Biochemist: What are the two sequences?

Structural biologist: The target is an HNH homing endonuclease from Ackermannviridae, possibly just one domain of it: MIGHNKFILLWVVVMEEIWKELYLDKIGIHVFVSNYGKIKKPELTIRRKNQFGEYEQKLPERYLVGVDNGTGYLQIKVEYKGKYFRKYLHWFVWVAFNGLVPEGFEIDHVDENKYNCVLWNLQLLSKEANMKKMLKSNPHVLDNLKKQKVL

The starting design is a 94-residue minibinder: SKSSQRRELRKQLRQTEEMVRQYEQQIESQPDVVDALSRRYRRRRRSDDDDDSDSGSSEAEESRERAIYNLEQRKAQLRLLRRLVEIMKEELAQ

Predicted structure:
Amino acid sequence: MIGHNKFILLWVVVMEEIWKELYLDKIGIHVFVSNYGKIKKPELTIRRKNQFGEYEQKLPERYLVGVDNGTGYLQIKVEYKGKYFRKYLHWFVWVAFNGLVPEGFEIDHVDENKYNCVLWNLQLLSKEANMKKMLKSNPHVLDNLKKQKVL
Amino acid sequence: SKSSQRRELRKQLRQTEEMVRQYEQQIESQPDVVDALSRRYRRRRRSDDDDDSDSGSSEAEESRERAIYNLEQRKAQLRLLRRLVEIMKEELAQ
Repeated sequence: MIGHNKFILLWVVVMEEIWKELYLDKIGIHVFVSNYGKIKKPELTIRRKNQFGEYEQKLPERYLVGVDNGTGYLQIKVEYKGKYFRKYLHWFVWVAFNGLVPEGFEIDHVDENKYNCVLWNLQLLSKEANMKKMLKSNPHVLDNLKKQKVL
Repeated sequence: SKSSQRRELRKQLRQTEEMVRQYEQQIESQPDVVDALSRRYRRRRRSDDDDDSDSGSSEAEESRERAIYNLEQRKAQLRLLRRLVEIMKEELAQ
């Protein structure tokens, strides 16, 4: 009984889903992102105008789904000024919780599963360190690169 | 049922142990990121002639401070996760 209550309390604190607002107006991003890799647009009320005057339109909360378009990474479609862009789901998760990615660094998936975008599976690596990691995991790529270069 | 509860607890234990491994690897790797950002901060301070001035230096300093903060948060979370793993294993062993 007492051990079970301690487990539930500790589990709730440690495993709690946390949501962060990510608002980058210059590129049209306004989303909420969770530490479990979920992303949603908030409910918004906007003012519009037609031939009869101003009115309010309620835009509902909606979850966004990451899609792999052949890159091997999940991407979220973003709209800005009538154009669509794609950004990686791991970018949203990292930036919402950790701030912008510094130049010369990349977001790395610790377990090497690029679909696993939970916060605790993401880390920074320098581009050099990421290349070393890739070559270690795929030694045939190094052999192919050596063959392609004129020695 | 007790069987269903134990099966769920084993699933939760596996998930928690995976989270522990991921944080452990990050605690090993992320100090190098902090060090690399520190080197960039010092390099930016030496580049004194640029009238574009403080935005790059401030951004690098902010990135370094954020990386330090994130690392300390991961260390704190790892402690809690390890305690949670202990409790789950004790419950399964009874």

Biochemist: Where does it sit?

Structural biologist: Its two helices lie across a largely hydrophobic surface. This includes the target's helical residues F7, L10, W11, V14, M15 and W120, its loop residue V110, and strand residues F105 and L122 to L124. Nothing here is measured: the structures and all binding outcomes are computed predictions.

Biochemist: What happens with Q25E+R74H?

Structural biologist: The calculation strongly disfavors it. In the starting design, the binder's Q25 in helix 1 rests against target V110, and its R74 in helix 2 against target W94. The mutant has no reliable pose. Adding an acid while removing a long cationic chain may be costly, but the two effects can't be separated.

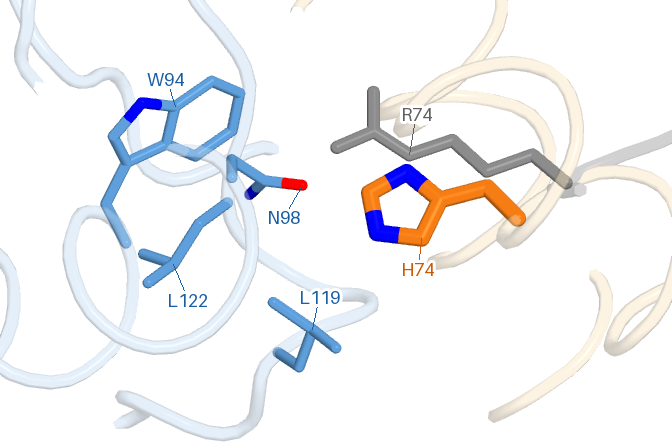
R74H, overlaid on the earlier design's pose near target W94, N98, L119 and L122, with the old side chain gray, the new one orange and target residues blue. These views use one predicted model apiece and draw its polar contacts as dashes; the text follows the consensus of the predictions, so the two can differ.

Biochemist: And Q12M?

Structural biologist: It is predicted to bind more tightly and becomes the best design so far. Both glutamine and methionine at this helix 1 position touch target W11, but a flexible, nonpolar thioether probably suits the indole ring better than an amide does. Binder M88 also reaches W11 now, although a few contacts fade, including that of binder R74 with target W94.

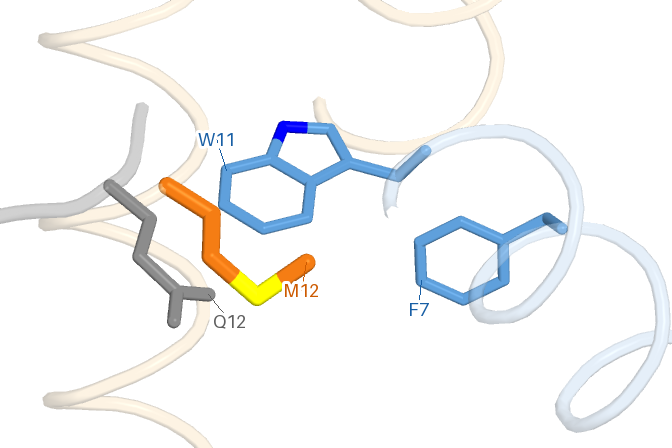
Q12M beside target F7 and W11.

Biochemist: With M12 in place, what does M19Y do?

Structural biologist: Predicted binding is much weaker. The binder's M19, in helix 1, nestles against target M15 and W120, and with tyrosine the model finds no convincing complex. A rigid ring may not fit where a flexible chain does.

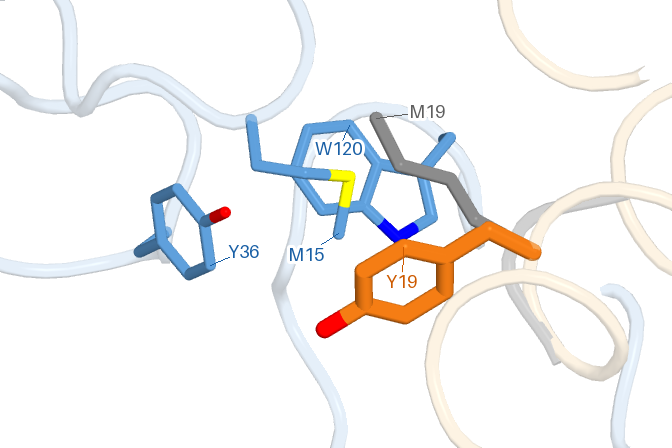
M19Y with target M15, Y36 and W120.

Biochemist: How about Q26M+Q30N?

Structural biologist: That pair is heavily disfavored, leaving the pose uncertain. Binder Q26 lies against target V110 and Q123 and hydrogen-bonds to the backbone of W120, while binder Q30 bonds to the backbone of target L124. Methionine lacks the amide and asparagine has less reach, so either could break a backbone link.

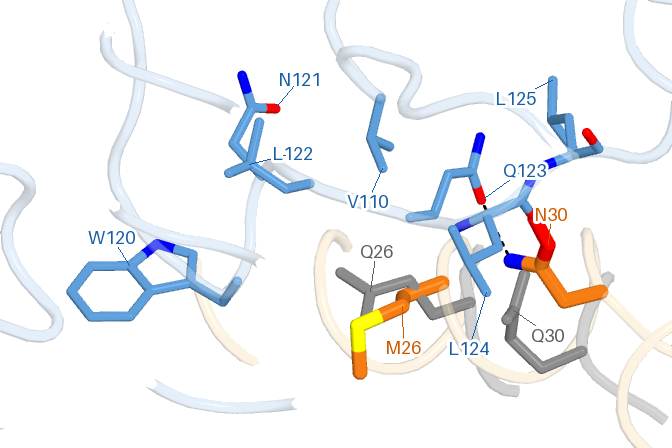
Q26M+Q30N near target V110 and W120 through L125.

Biochemist: What about L9F+R74I?

Structural biologist: The calculation rates it about level with the best design so far, so it isn't kept. Phenylalanine at binder position 9 meets target F7, as leucine does. Binder R74 by now only grazes target W94, L119 and L122, and isoleucine makes no lasting contact. Binder Q77 gains a hydrogen bond to the backbone of target V14. The arginine seems dispensable here.

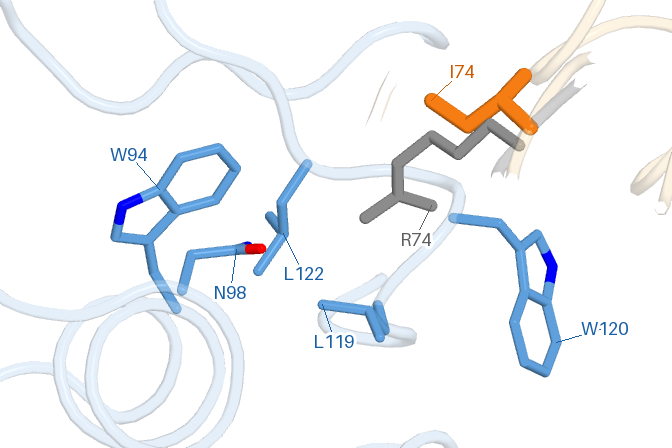
R74I near target W94, N98, L119, W120 and L122.

Biochemist: And M19Y+V33L?

Structural biologist: This mutant is predicted to bind far more weakly, with no dependable pose. It replaces the binder's methionine against target M15 and W120, and enlarges its valine against target F105 and L124. Since M19Y does similar damage alone, we learn little about leucine at 33.

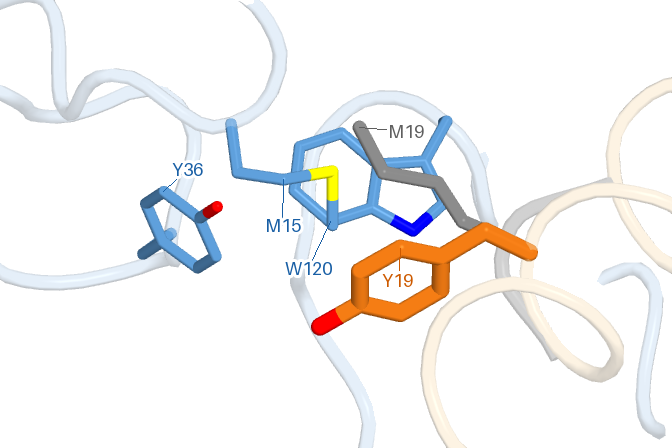
M19Y among target M15, Y36 and W120.

Biochemist: What comes of V33A+A36S?

Structural biologist: A large drop in predicted binding. Binder V33 and A36, a turn apart on helix 1, both touch target F105, and V33 also touches L124. The mutant can't be placed with confidence. Shrinking one residue and making the other polar plausibly leaves that greasy patch poorly covered, though their shares are unknown.

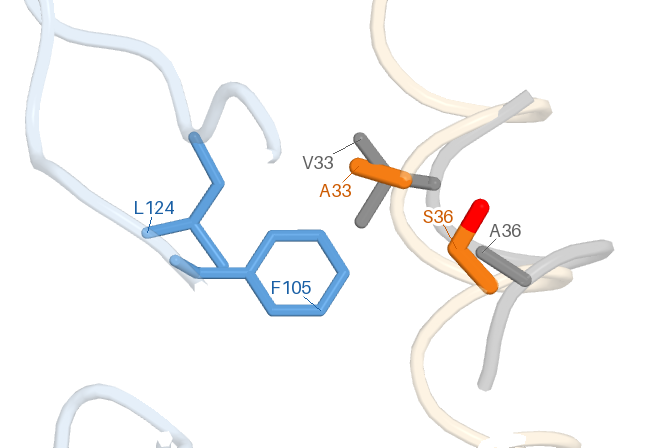
V33A+A36S facing target F105 and L124.

Biochemist: How does M12I+R66A fare?

Structural biologist: It is sharply disfavored and has no settled pose. Binder M12 lies on target W11, and branched isoleucine may follow that ring less well. Binder R66, in helix 2, touches target N98 and G99 and hydrogen-bonds to the N98 backbone, a bond alanine's side chain can't make. Either change could be responsible.

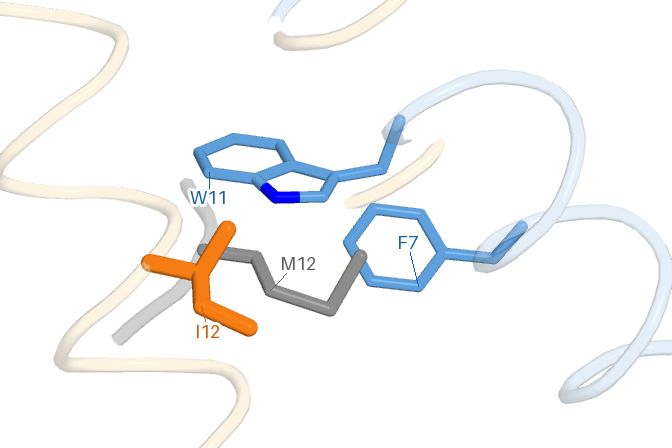
M12I next to target F7 and W11.

Biochemist: What does V33M do?

Structural biologist: The model expects much weaker binding and offers no trustworthy complex. Methionine is hydrophobic too, so greasiness alone isn't enough against target F105 and L124. I infer that the compact shape of the binder's valine matters.

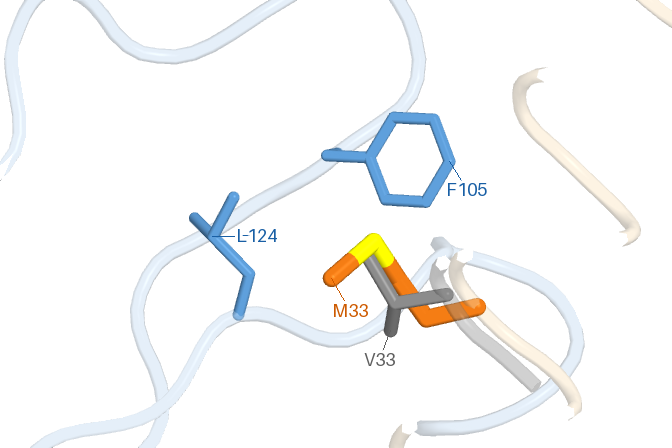
V33M beside target F105 and L124.

Biochemist: And R74Q+L84V?

Structural biologist: Strongly disfavored, with the placement in doubt. Binder R74 hardly engages the target, whereas L84 in helix 2 sits against target L10, W11 and V14. Because the mutant containing R74I is tolerated, I suspect the shorter valine, but nothing isolates it.

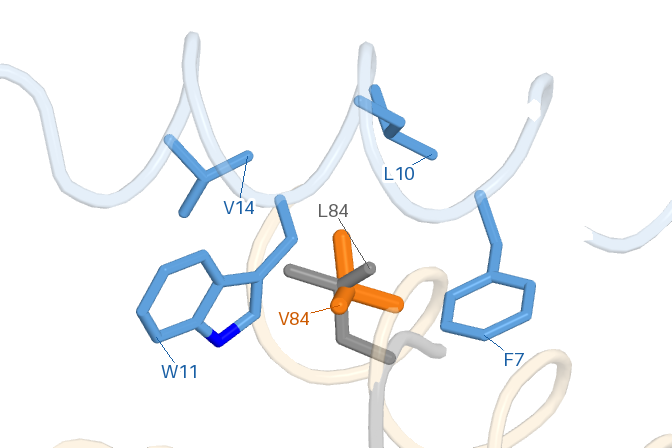
L84V with target F7, L10, W11 and V14.

Biochemist: What about Q15E?

Structural biologist: It is predicted to bind more weakly. The binder's Q15, in helix 1, leans on the target's M15, while glutamate only brushes M15 and W11. A charge is probably less comfortable than a neutral amide beside these nonpolar side chains. Binder Q26 regains a hydrogen bond to the backbone of target L122, apparently too little to compensate.

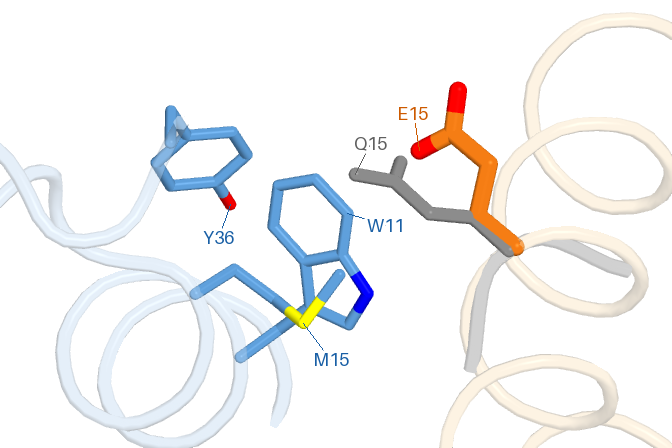
Q15E near target W11, M15 and Y36.

Biochemist: How does M19R+Q22N come out?

Structural biologist: The calculation favors it, making it the best design so far. Binder R19 keeps methionine's contacts with target M15 and W120 and adds a hydrogen bond to the backbone of V14. Arginine offers a flexible hydrocarbon stem with a polar tip, which may explain why it fits where tyrosine seems not to. Binder N22, like the glutamine before it, touches target V110 and bonds to W120 and N121, with the W120 bond going to the backbone.

Helix 2 shifts its contacts too: binder R83 and I87 reach target I2 and H4, and binder L84 trades target L10 and V14 for F7. Binder R40 loses its bond to the backbone of target E103. Neither mutation can take the credit alone, and both carry forward.

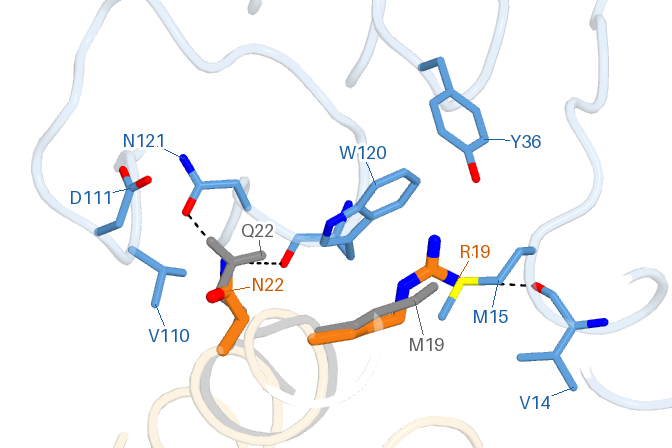
M19R+Q22N with target V14, M15, Y36, V110, D111, W120 and N121.

Biochemist: On that background, what does S4A+L9T do?

Structural biologist: Predicted binding falls steeply, and no clear pose emerges. Binder S4 has no stable contact with the target, but L9 touches target F7. Leucine and phenylalanine both serve there, so small, polar threonine is the likelier cause, though that is unproven.

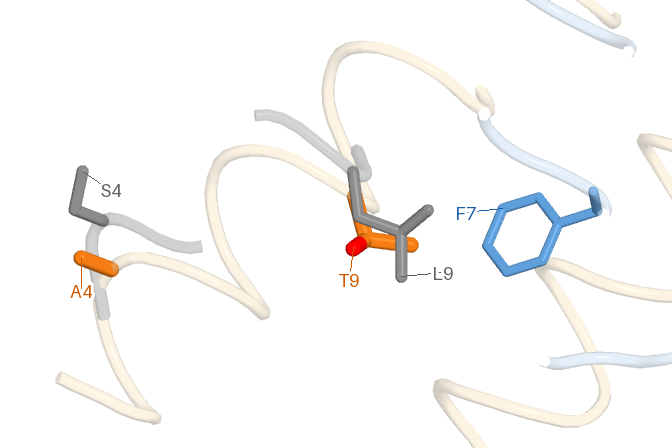
S4A+L9T overlaid on the earlier design's pose, with target F7.

Biochemist: And L84T?

Structural biologist: It is predicted to bind much more weakly. The binder's leucine touches target I2, F7 and W11, whereas threonine touches L10 and W11. Binder L80 loses target L10, binder Q15 loses target W11, and binder N22 loses its bond to the W120 backbone. New backbone hydrogen bonds from binder Q26, R40 and R74 don't make up for it. This hydrophobic cluster seems to need more nonpolar bulk than threonine has.

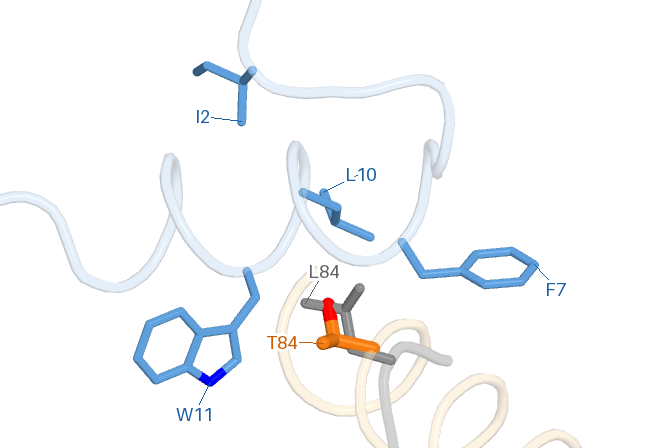
L84T among target I2, F7, L10 and W11.

Biochemist: What happens with M12E+N70A?

Structural biologist: The calculation disfavors it by a wide margin and can't place it reliably. A carboxylate replaces the binder's methionine against target W11, and alanine removes the hydrogen bond from binder N70 to target N98. Both are plausible penalties.

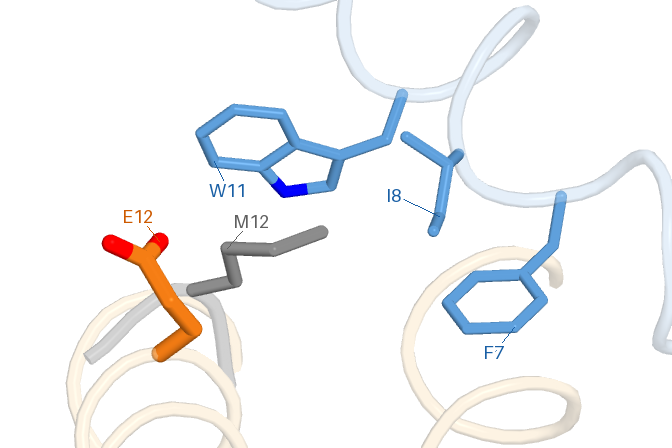
M12E overlaid on the earlier design's pose, near target F7, I8 and W11.

Biochemist: How about A36I?

Structural biologist: Much weaker binding is predicted, without a credible pose. Binder A36 sits against target F105. A larger branched side chain might disturb that fit, but no modelled clash supports the idea.

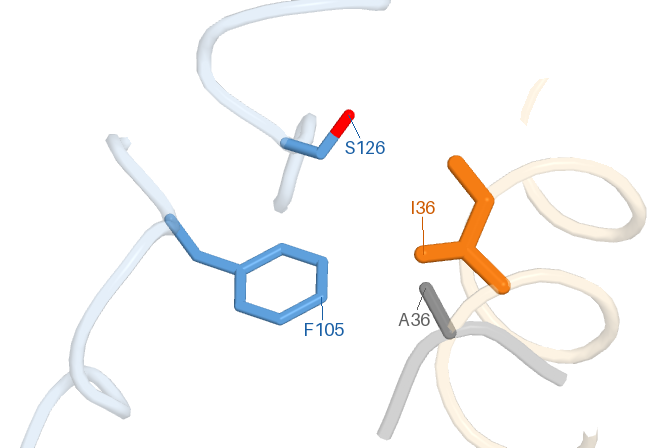
A36I near target F105 and S126.

Biochemist: And A36I+R64Y?

Structural biologist: This pair is favored by the calculation and becomes the best design so far. Binder I36 touches target F105, so isoleucine can fit after all. Binder R40 leaves F105 and recovers its bond to the backbone of target E103. Adding R64Y reverses the outcome of A36I alone, yet neither arginine nor tyrosine at this helix 2 position keeps a contact with the target. The contacts don't explain the reversal, and we have no result for R64Y by itself.

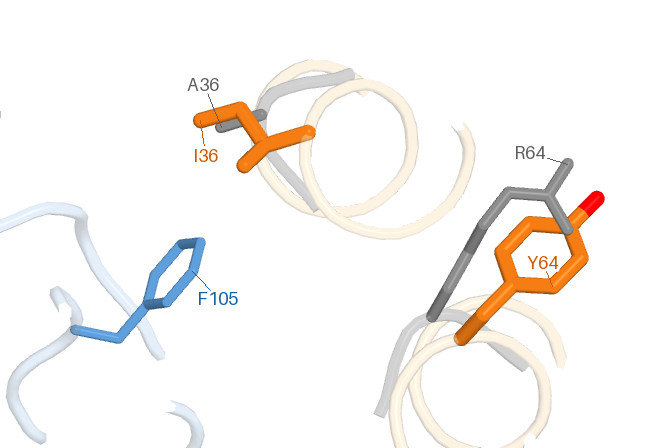
A36I+R64Y with target F105.

Biochemist: Which design is best overall?

Structural biologist: The one carrying Q12M+M19R+Q22N+A36I+R64Y, which is predicted to bind far more tightly than the start and has a confidently modelled interface: SKSSQRRELRKMLRQTEERVRNYEQQIESQPDVVDILSRRYRRRRRSDDDDDSDSGSSEAEESYERAIYNLEQRKAQLRLLRRLVEIMKEELAQ

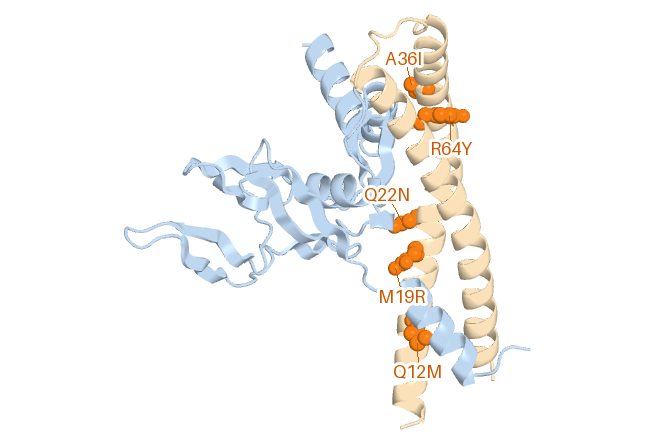
The whole final complex, with the target pale blue, the binder pale orange and side chains that differ from the start as orange spheres.

Biochemist: So what does this target want from a binder?

Structural biologist: The predictions favor nonpolar cover for the target's helix from F7 to M15, supplied by binder methionine at 12, leucine at 84 and a sizeable hydrophobic residue at 9. Near target W120, they favor flexible arginine at binder position 19 together with asparagine at 22. The best design also keeps amides at 26, 30 and 70 for hydrogen bonds to target W120, L124 and N98, though these were only changed in pairs. Against target F105, compact valine is preferred at binder position 33, and isoleucine at 36 is favored only alongside tyrosine at 64.

The changes to avoid, by these predictions, are tyrosine at 19, methionine at 33, threonine at 84, glutamate at 15, and isoleucine at 36 on its own.